The target is an anti-sigma factor antagonist from bacteria, and its sequence is: MKIKSRIDESIAILEIEGSLSSEEKLIFEKEINQYVEKKLNLVLDLSKVTFIDSTTLGSLVKYYSIYRKENKHILMASINRQIYDVFQLTGIAKQIQIFDSTQKAIDFIRGS
The binder is a nanobody, numbered sequentially along its chain, and the starting design is: EVQLVESGGGLVQAGGSLRLSCVASGIILEENILAWYRQPPGNERDWVATIIGDFTLYADSVKGRFTVSRDNAKNTLYLQMNSLEPEDTATYYCWDLDSQIWGQGTLVTVSS
Structures and outcomes alike are computed, so every change in binding described here is a prediction, not a measurement.

What happens when a side chain in CDR1 gives up a single carbon? The first candidate makes the edit I33V. In the starting design, which is the first baseline, the binder's I33 rests against S54 and L57 on a helix of the target. The shorter valine is still oily, but it reaches less far. The answer is a predicted gain, and I33V becomes part of the baseline. V33 lets go of the target's L57 but stays against S54, and its backbone now hydrogen-bonds to that same serine. Nearby, the binder's T50 also settles against the target's T90. A likely reason is that the smaller side chain allows a closer approach here, with the new polar contact repaying the lost oily one.

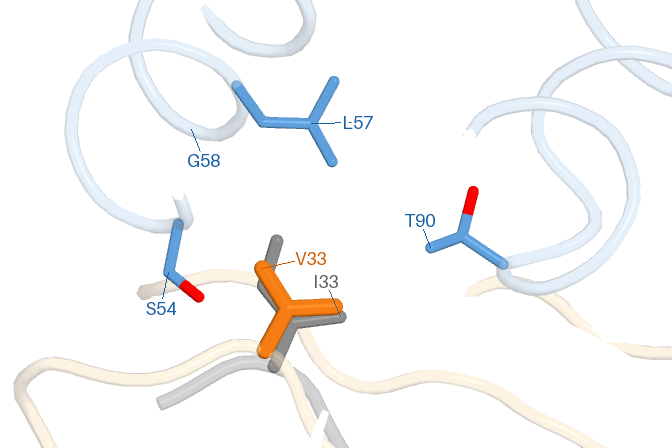
Close-up of I33V, with the old side chain in gray, the new one in orange and the target's S54, L57, G58 and T90 in blue. In every panel, a dashed line is a polar contact in that particular model; some don't hold up in repeat predictions, and the text doesn't count them.

Would a larger, aromatic side chain serve better in CDR3? The next candidate carries L97F. The baseline's L97 lies against V86 and T90, both on helices of the target, and phenylalanine offers more surface to spread over them. This candidate ranks lower, so the baseline keeps its leucine. Yet F97 holds on to V86 and T90 and adds D53, S54 and L57 of the target. Nothing in that longer list of neighbors explains the predicted loss. It does show that more contact is not always better binding.

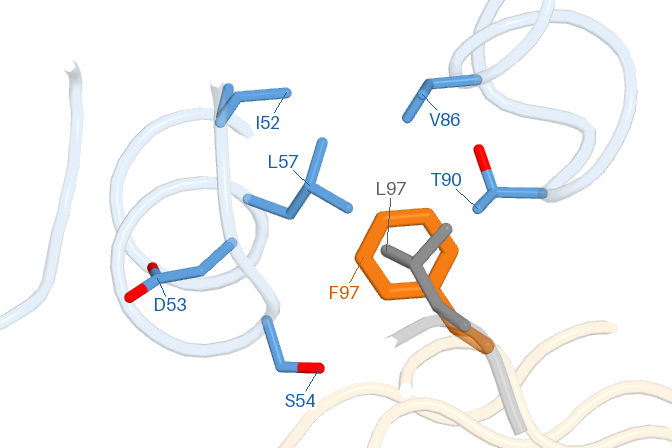
Close-up of L97F, with the target's I52, D53, S54, L57, V86 and T90.

Can one aromatic residue stand in for another at the edge of CDR2? Here the edit is Y58W. Y58 only grazes Q95, on a helix of the target, and tryptophan is bulkier and lacks tyrosine's hydroxyl. The two designs rank about level, and the edit is not carried forward. In the model, the backbone of W58 hydrogen-bonds to Q95, a contact that any residue's backbone might make. The side chain itself finds no clear role, which probably explains why swapping it matters so little.

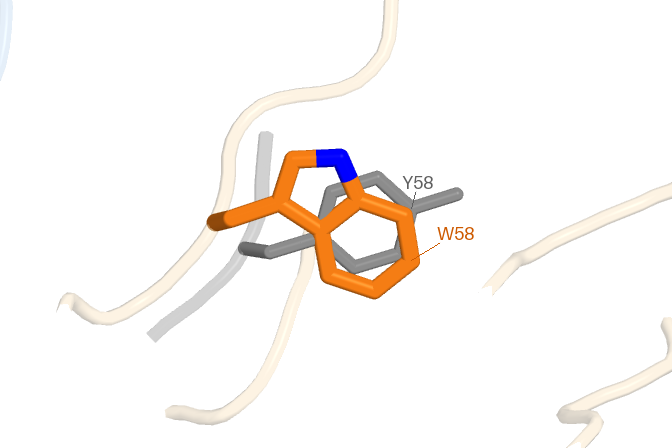
Close-up of Y58W, where no target residue lies close enough to be drawn.

How much does the binder depend on the ring at the tip of CDR2? The edit F55P puts it to the test. In the baseline, F55 lies across V61, K62 and S65, along one helix of the target. Proline is also nonpolar, but much smaller and more rigid. Binding is predicted to be impaired, and by a large margin, so F55 stays. P55 keeps only V61, and L97 in CDR3 loses its hold on V86 as well. The likely reason is simple: without the broad aromatic ring, much of the helix surface is left uncovered.

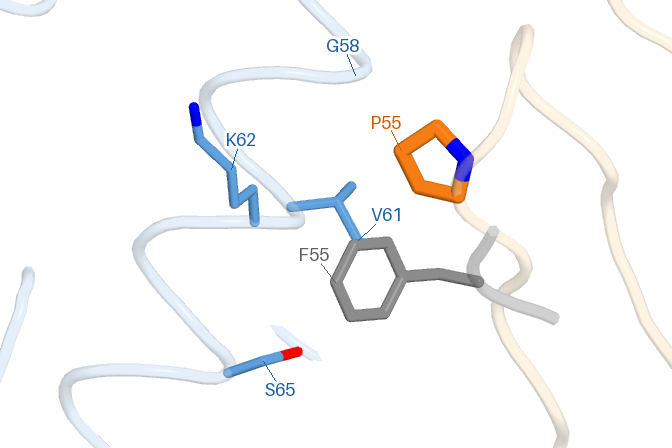
Close-up of F55P, with the target's G58, V61, K62 and S65.

Could a charged residue in CDR2 change the verdict on F97? This candidate joins two edits, G53E/L97F. G53 has no steady contact with the target, while L97 again sits against V86 and T90. Glutamate brings a negative charge to a surface that includes the positively charged K25. The pair is predicted to impair binding, and the baseline stands. E53 merely skims K25, T55 and G58. F97 reaches D53, S54, L57 and V86 but gives up T90, and the backbone hydrogen bond from V33 to S54 disappears. The opposite charges probably meet too loosely to help much, though the pair does not show what E53 would do alone.

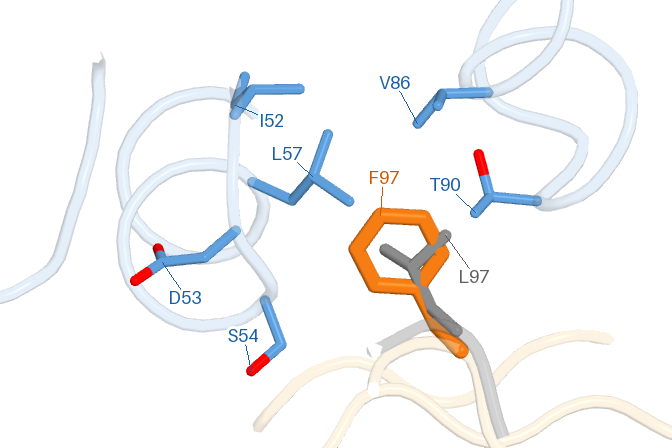
Close-up of L97F from the G53E/L97F candidate, with the target's I52, D53, S54, L57, V86 and T90.

What if the same phenylalanine arrives with a different partner, this time in CDR1? The candidate is N32H/L97F. N32 lightly touches the target's S54, and L97 has its usual neighbors, V86 and T90. Now there is a predicted gain, and both edits enter the baseline. H32 makes no steady contact with the target. F97 lies against D53, S54, L57 and V86, while the binder's I52 turns from the target's I92 toward L57 and G58. Hydrogen bonds to S54 from V33 and D98 drop out. Since L97F alone ranks lower, the benefit depends on H32 being present, but N32H has not been tried alone. The contacts do not say how the histidine helps.

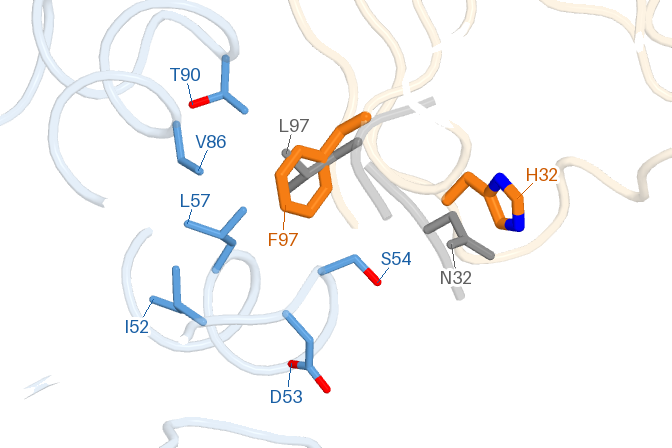
Close-up of N32H/L97F, with the target's I52, D53, S54, L57, V86 and T90.

Is T50, in CDR2, there for its shape or for its polarity? The edit T50I keeps a branched side chain but removes the hydroxyl. In the baseline, T50's side chain hydrogen-bonds to the backbone of the target's T90 and also rests against that residue. The candidate ranks far lower, and T50 is retained. The model no longer places the binder with any confidence, so new contacts cannot be read from it. A plausible cause is that isoleucine, being purely oily, cannot replace the hydrogen bond to T90.

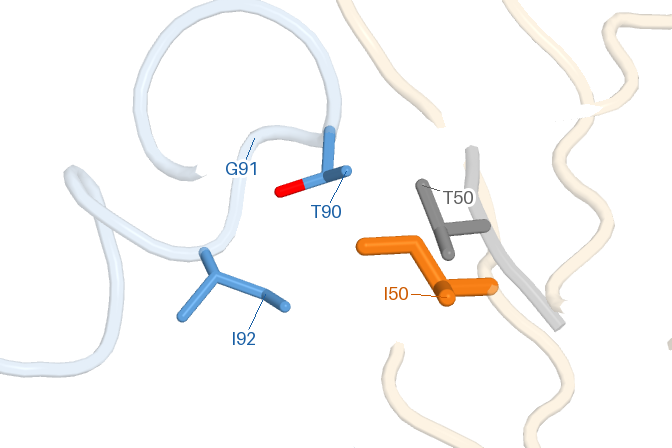
Close-up of T50I, with the target's T90, G91 and I92.

Can CDR2 manage with no side chain at its tip if a neighbor changes shape? The candidate is F55G/L57I. F55 covers V61, K62 and S65 of the target, while the binder's L57 sits against I92 and Q95. The result is a large predicted loss, and neither edit is kept. G55 has no steady contact with the target. I57 keeps I92 and Q95 and even adds G91. The contacts that vanish are those of F55, so the missing ring is the likelier cause, although the pair does not separate the two edits.

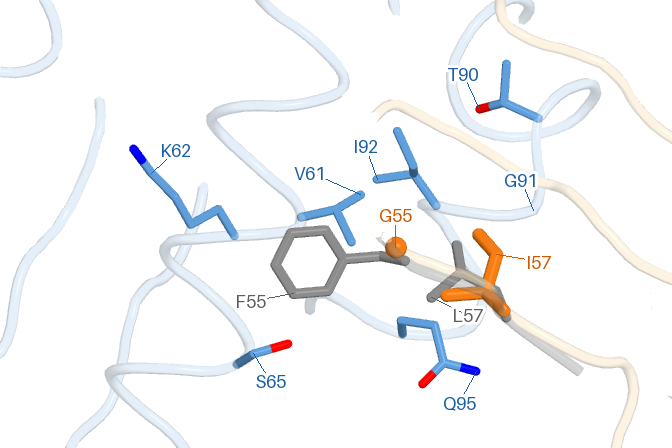
Close-up of F55G/L57I, with the target's V61, K62, S65, T90, G91, I92 and Q95.

Does the negative charge at the end of CDR3 matter? D98S replaces it with a small, neutral hydroxyl. The aspartate's side chain hydrogen-bonds to the target's S54 in the baseline. With serine there, binding is predicted to be impaired, and D98 remains. S98 is left just within reach of S54, without the hydrogen bond. W47 gains contact with Q95, but the binder's I52 loses the target's L57. Serine is both shorter and uncharged, so it probably makes a weaker partner for S54.

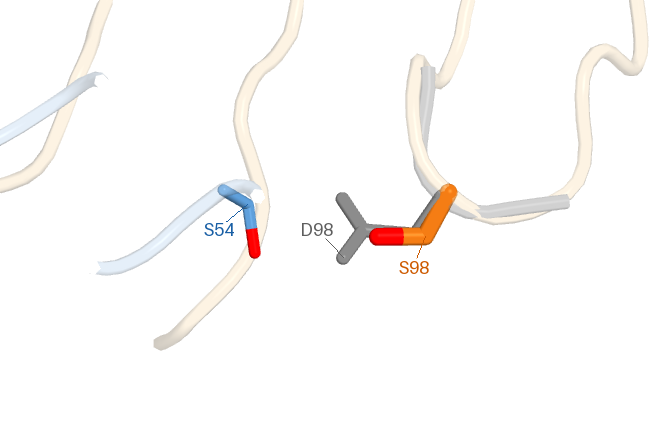
Close-up of D98S, with the target's S54.

Would a polar ring do the work of the binder's L57? The edit is L57H. This CDR2 leucine lies against I92 and Q95, one oily and one polar, on a helix of the target. The candidate ranks far below the baseline, which keeps its leucine. H57 stays beside Q95 but loses I92. Other contacts shift: V33's backbone regains its hydrogen bond to S54, and the binder's I52 moves to I92, away from the target's L57 and G58. These gains do not make up for the edit in the prediction, perhaps because histidine is too polar to suit the oily I92.

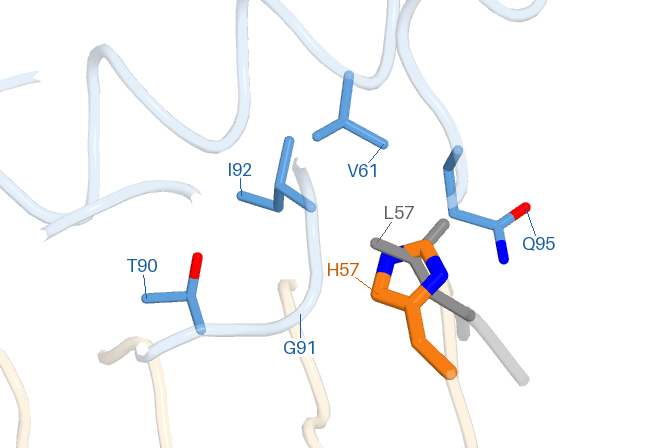
Close-up of L57H, with the target's V61, T90, G91, I92 and Q95.

If T50 needs polarity, will a charged residue do? T50D tests that. The threonine still hydrogen-bonds to the backbone of T90 and rests against it. Aspartate can form hydrogen bonds too, but it carries a full negative charge. Again the predicted loss is large, and again no reliable placement emerges, so the baseline is unchanged. Taken with T50I, this suggests that the position wants a side chain that is polar but uncharged.

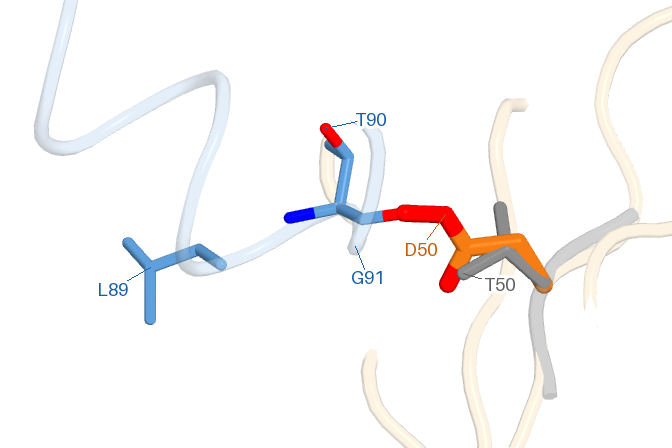
Close-up of T50D, with the target's L89, T90 and G91.

How closely is the middle of CDR2 fitted to the target? The next candidate pairs I52V with Y58P. The binder's I52 rests against L57, G58 and V61 of the target, and the backbone of Y58 hydrogen-bonds to Q95. The pair is predicted to impair binding severely, and the baseline holds. V52 keeps L57 and V61 but loses G58, while P58 has no steady contact. In CDR1, V33 gains contacts with S54 and L57, and D98 bonds to the backbone of S54, all without rescuing the design. The smaller valine probably covers less oily surface, but the share owed to each edit is unknown.

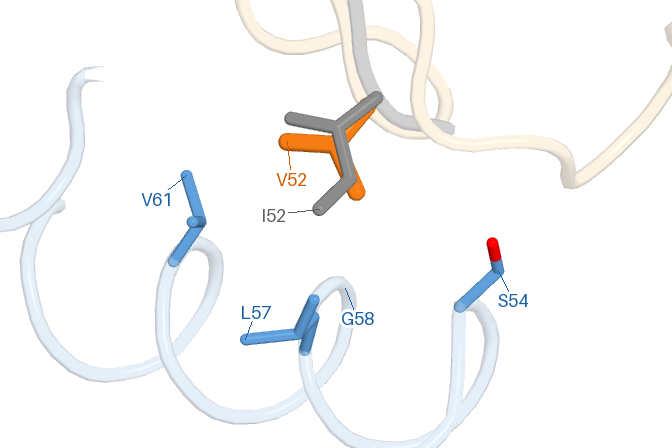
Close-up of I52V from the I52V/Y58P candidate, with the target's S54, L57, G58 and V61.

What does a charged CDR1 residue contribute when it hardly meets the target? E31G removes it. E31 comes only marginally near S54, and glycine takes away both the side chain and its negative charge. The candidate ranks higher, and G31 joins the baseline. Its contact with S54 is as faint as before, so the contacts do not explain the gain. One possibility is relief from an unfavorable charge, since the target's own acidic D53 sits next to S54 in the sequence.

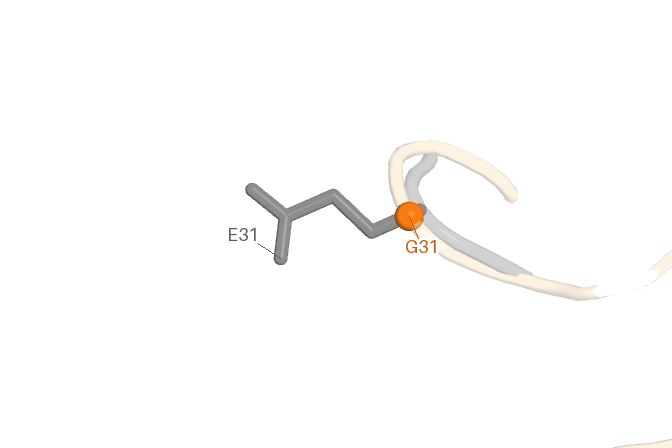
Close-up of E31G, where no target residue lies close enough to be drawn.

Now that F97 has H32 and G31 for company, is it still needed? F97L restores the original leucine. The phenylalanine touches D53, S54, L57, V86 and T90 of the target. Going back is a predicted loss, so F97 stays. L97 retains only V86. In this setting the larger aromatic ring probably earns its place by covering more of the target, whereas it ranks lower than leucine when N32 and E31 are both present. The value of this residue depends on its surroundings.

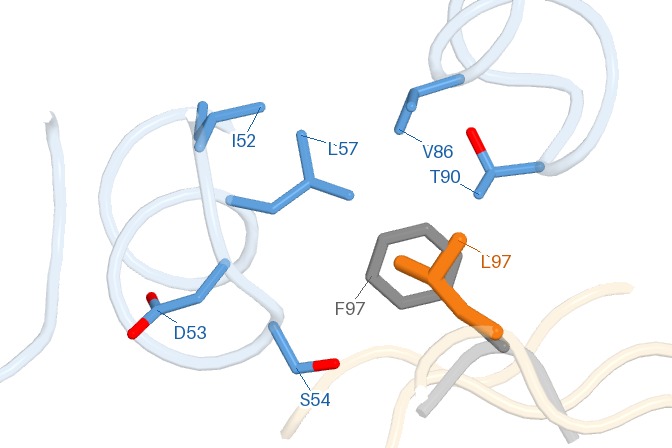
Close-up of F97L, with the target's I52, D53, S54, L57, V86 and T90.

Can a larger residue at 57 compensate for a more polar one at 52? The candidate is I52T/L57F. The binder's I52 lies against L57, G58 and V61 of the target, and its L57 against I92 and Q95. The prediction is a steep drop, and the baseline is kept. T52 holds only V61. F57 keeps I92 and Q95 and adds V61, while V33 picks up the target's L57. Threonine is less oily than isoleucine, which probably suits this patch poorly, but the effect of F57 cannot be separated out.

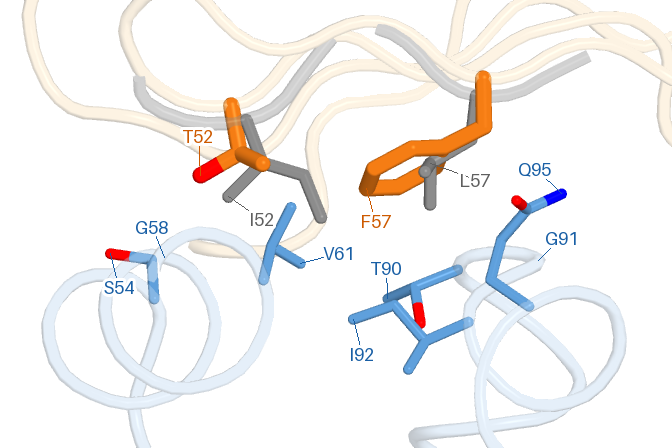
Close-up of I52T/L57F, with the target's S54, G58, V61, T90, G91, I92 and Q95.

Does the hydroxyl of Y58 matter at all? Y58F removes it and keeps the ring. In the baseline, the contact with Q95 comes from the backbone of Y58, not from its side chain. The candidate ranks about the same, and tyrosine stays. F58 only skims Q95, the backbone hydrogen bond is gone, and V33 loses T90. The hydroxyl seems to be doing little, and the hydrogen bond to Q95 looks dispensable in the prediction.

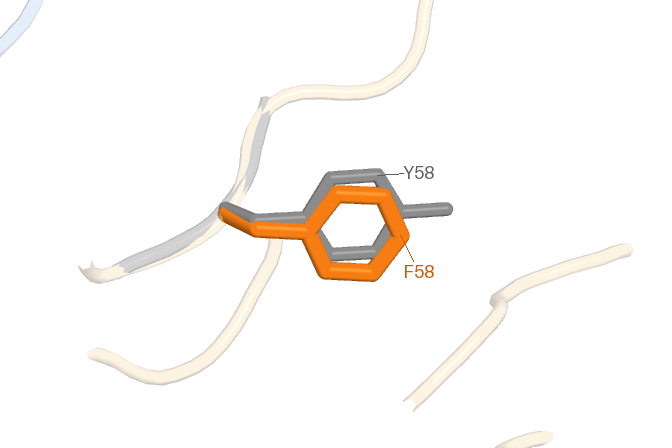
Close-up of Y58F, where no target residue lies close enough to be drawn.

Is it the hydrogen bond of D98 that counts, or its charge? D98N separates the two, since asparagine is close to aspartate in size but neutral. D98 bonds to S54 through its side chain. The edit is predicted to impair binding, and D98 is retained. N98 still hydrogen-bonds to S54, so keeping that bond is not enough. Both neutral replacements rank lower, which points to the negative charge as part of what the position needs.

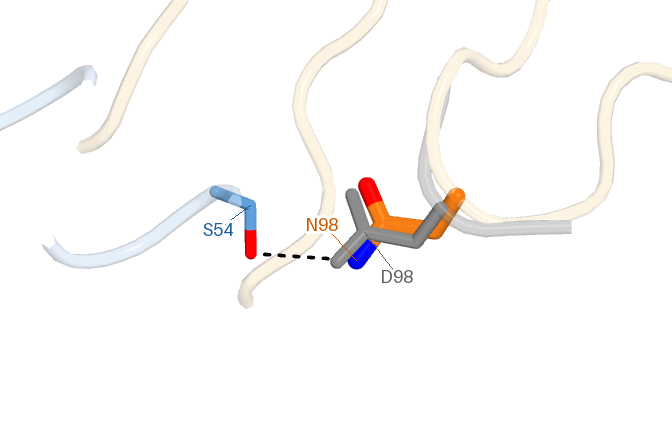
Close-up of D98N, with the target's S54.

The best design is therefore the baseline that carries E31G/N32H/I33V/L97F, predicted to bind far better than the start, with moderate confidence in its modelled interface: EVQLVESGGGLVQAGGSLRLSCVASGIILEGHVLAWYRQPPGNERDWVATIIGDFTLYADSVKGRFTVSRDNAKNTLYLQMNSLEPEDTATYYCWDFDSQIWGQGTLVTVSS

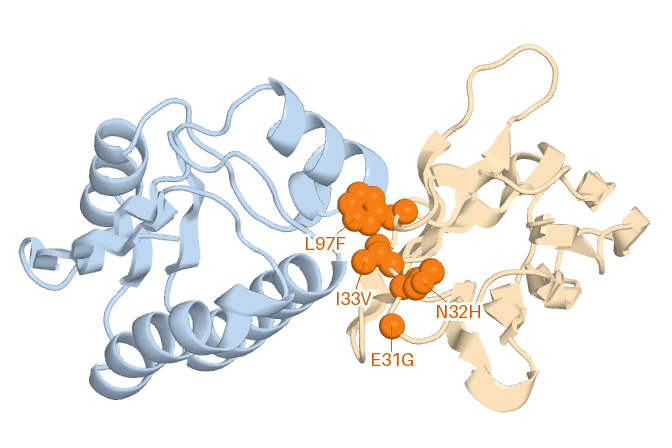
The whole final complex, with the target in pale blue, the binder in pale orange and the side chains that differ from the start as orange spheres.

What, then, does this target want from a binder? The predictions favor a CDR2 that lays oily side chains along the helices. F55 should keep its broad ring over V61, K62 and S65, since proline fails there and glycine fails as part of a pair. The binder's L57 should stay oily beside I92 and Q95; histidine is poorly tolerated. Its I52 appears to want a full-sized oily side chain, though both of its replacements came with a second edit. Between these and CDR3, T50 calls for a small, polar, uncharged residue that can bond to the backbone of T90. D98 favors a negative charge facing S54.

In CDR1, the predictions favor valine at 33 and no negative charge at 31. Phenylalanine at 97 is favored only in the right company: it ranks lower beside N32 and higher once H32 is present. Position 58 is forgiving of aromatic swaps, while proline there is tried only alongside I52V. Y37, W47 and W95 also touch the target around L89 and T90, but they are never edited, so their importance remains untested. Above all, avoid shrinking the ring at F55, placing oil or charge at T50, and judging an edit by the amount of contact alone.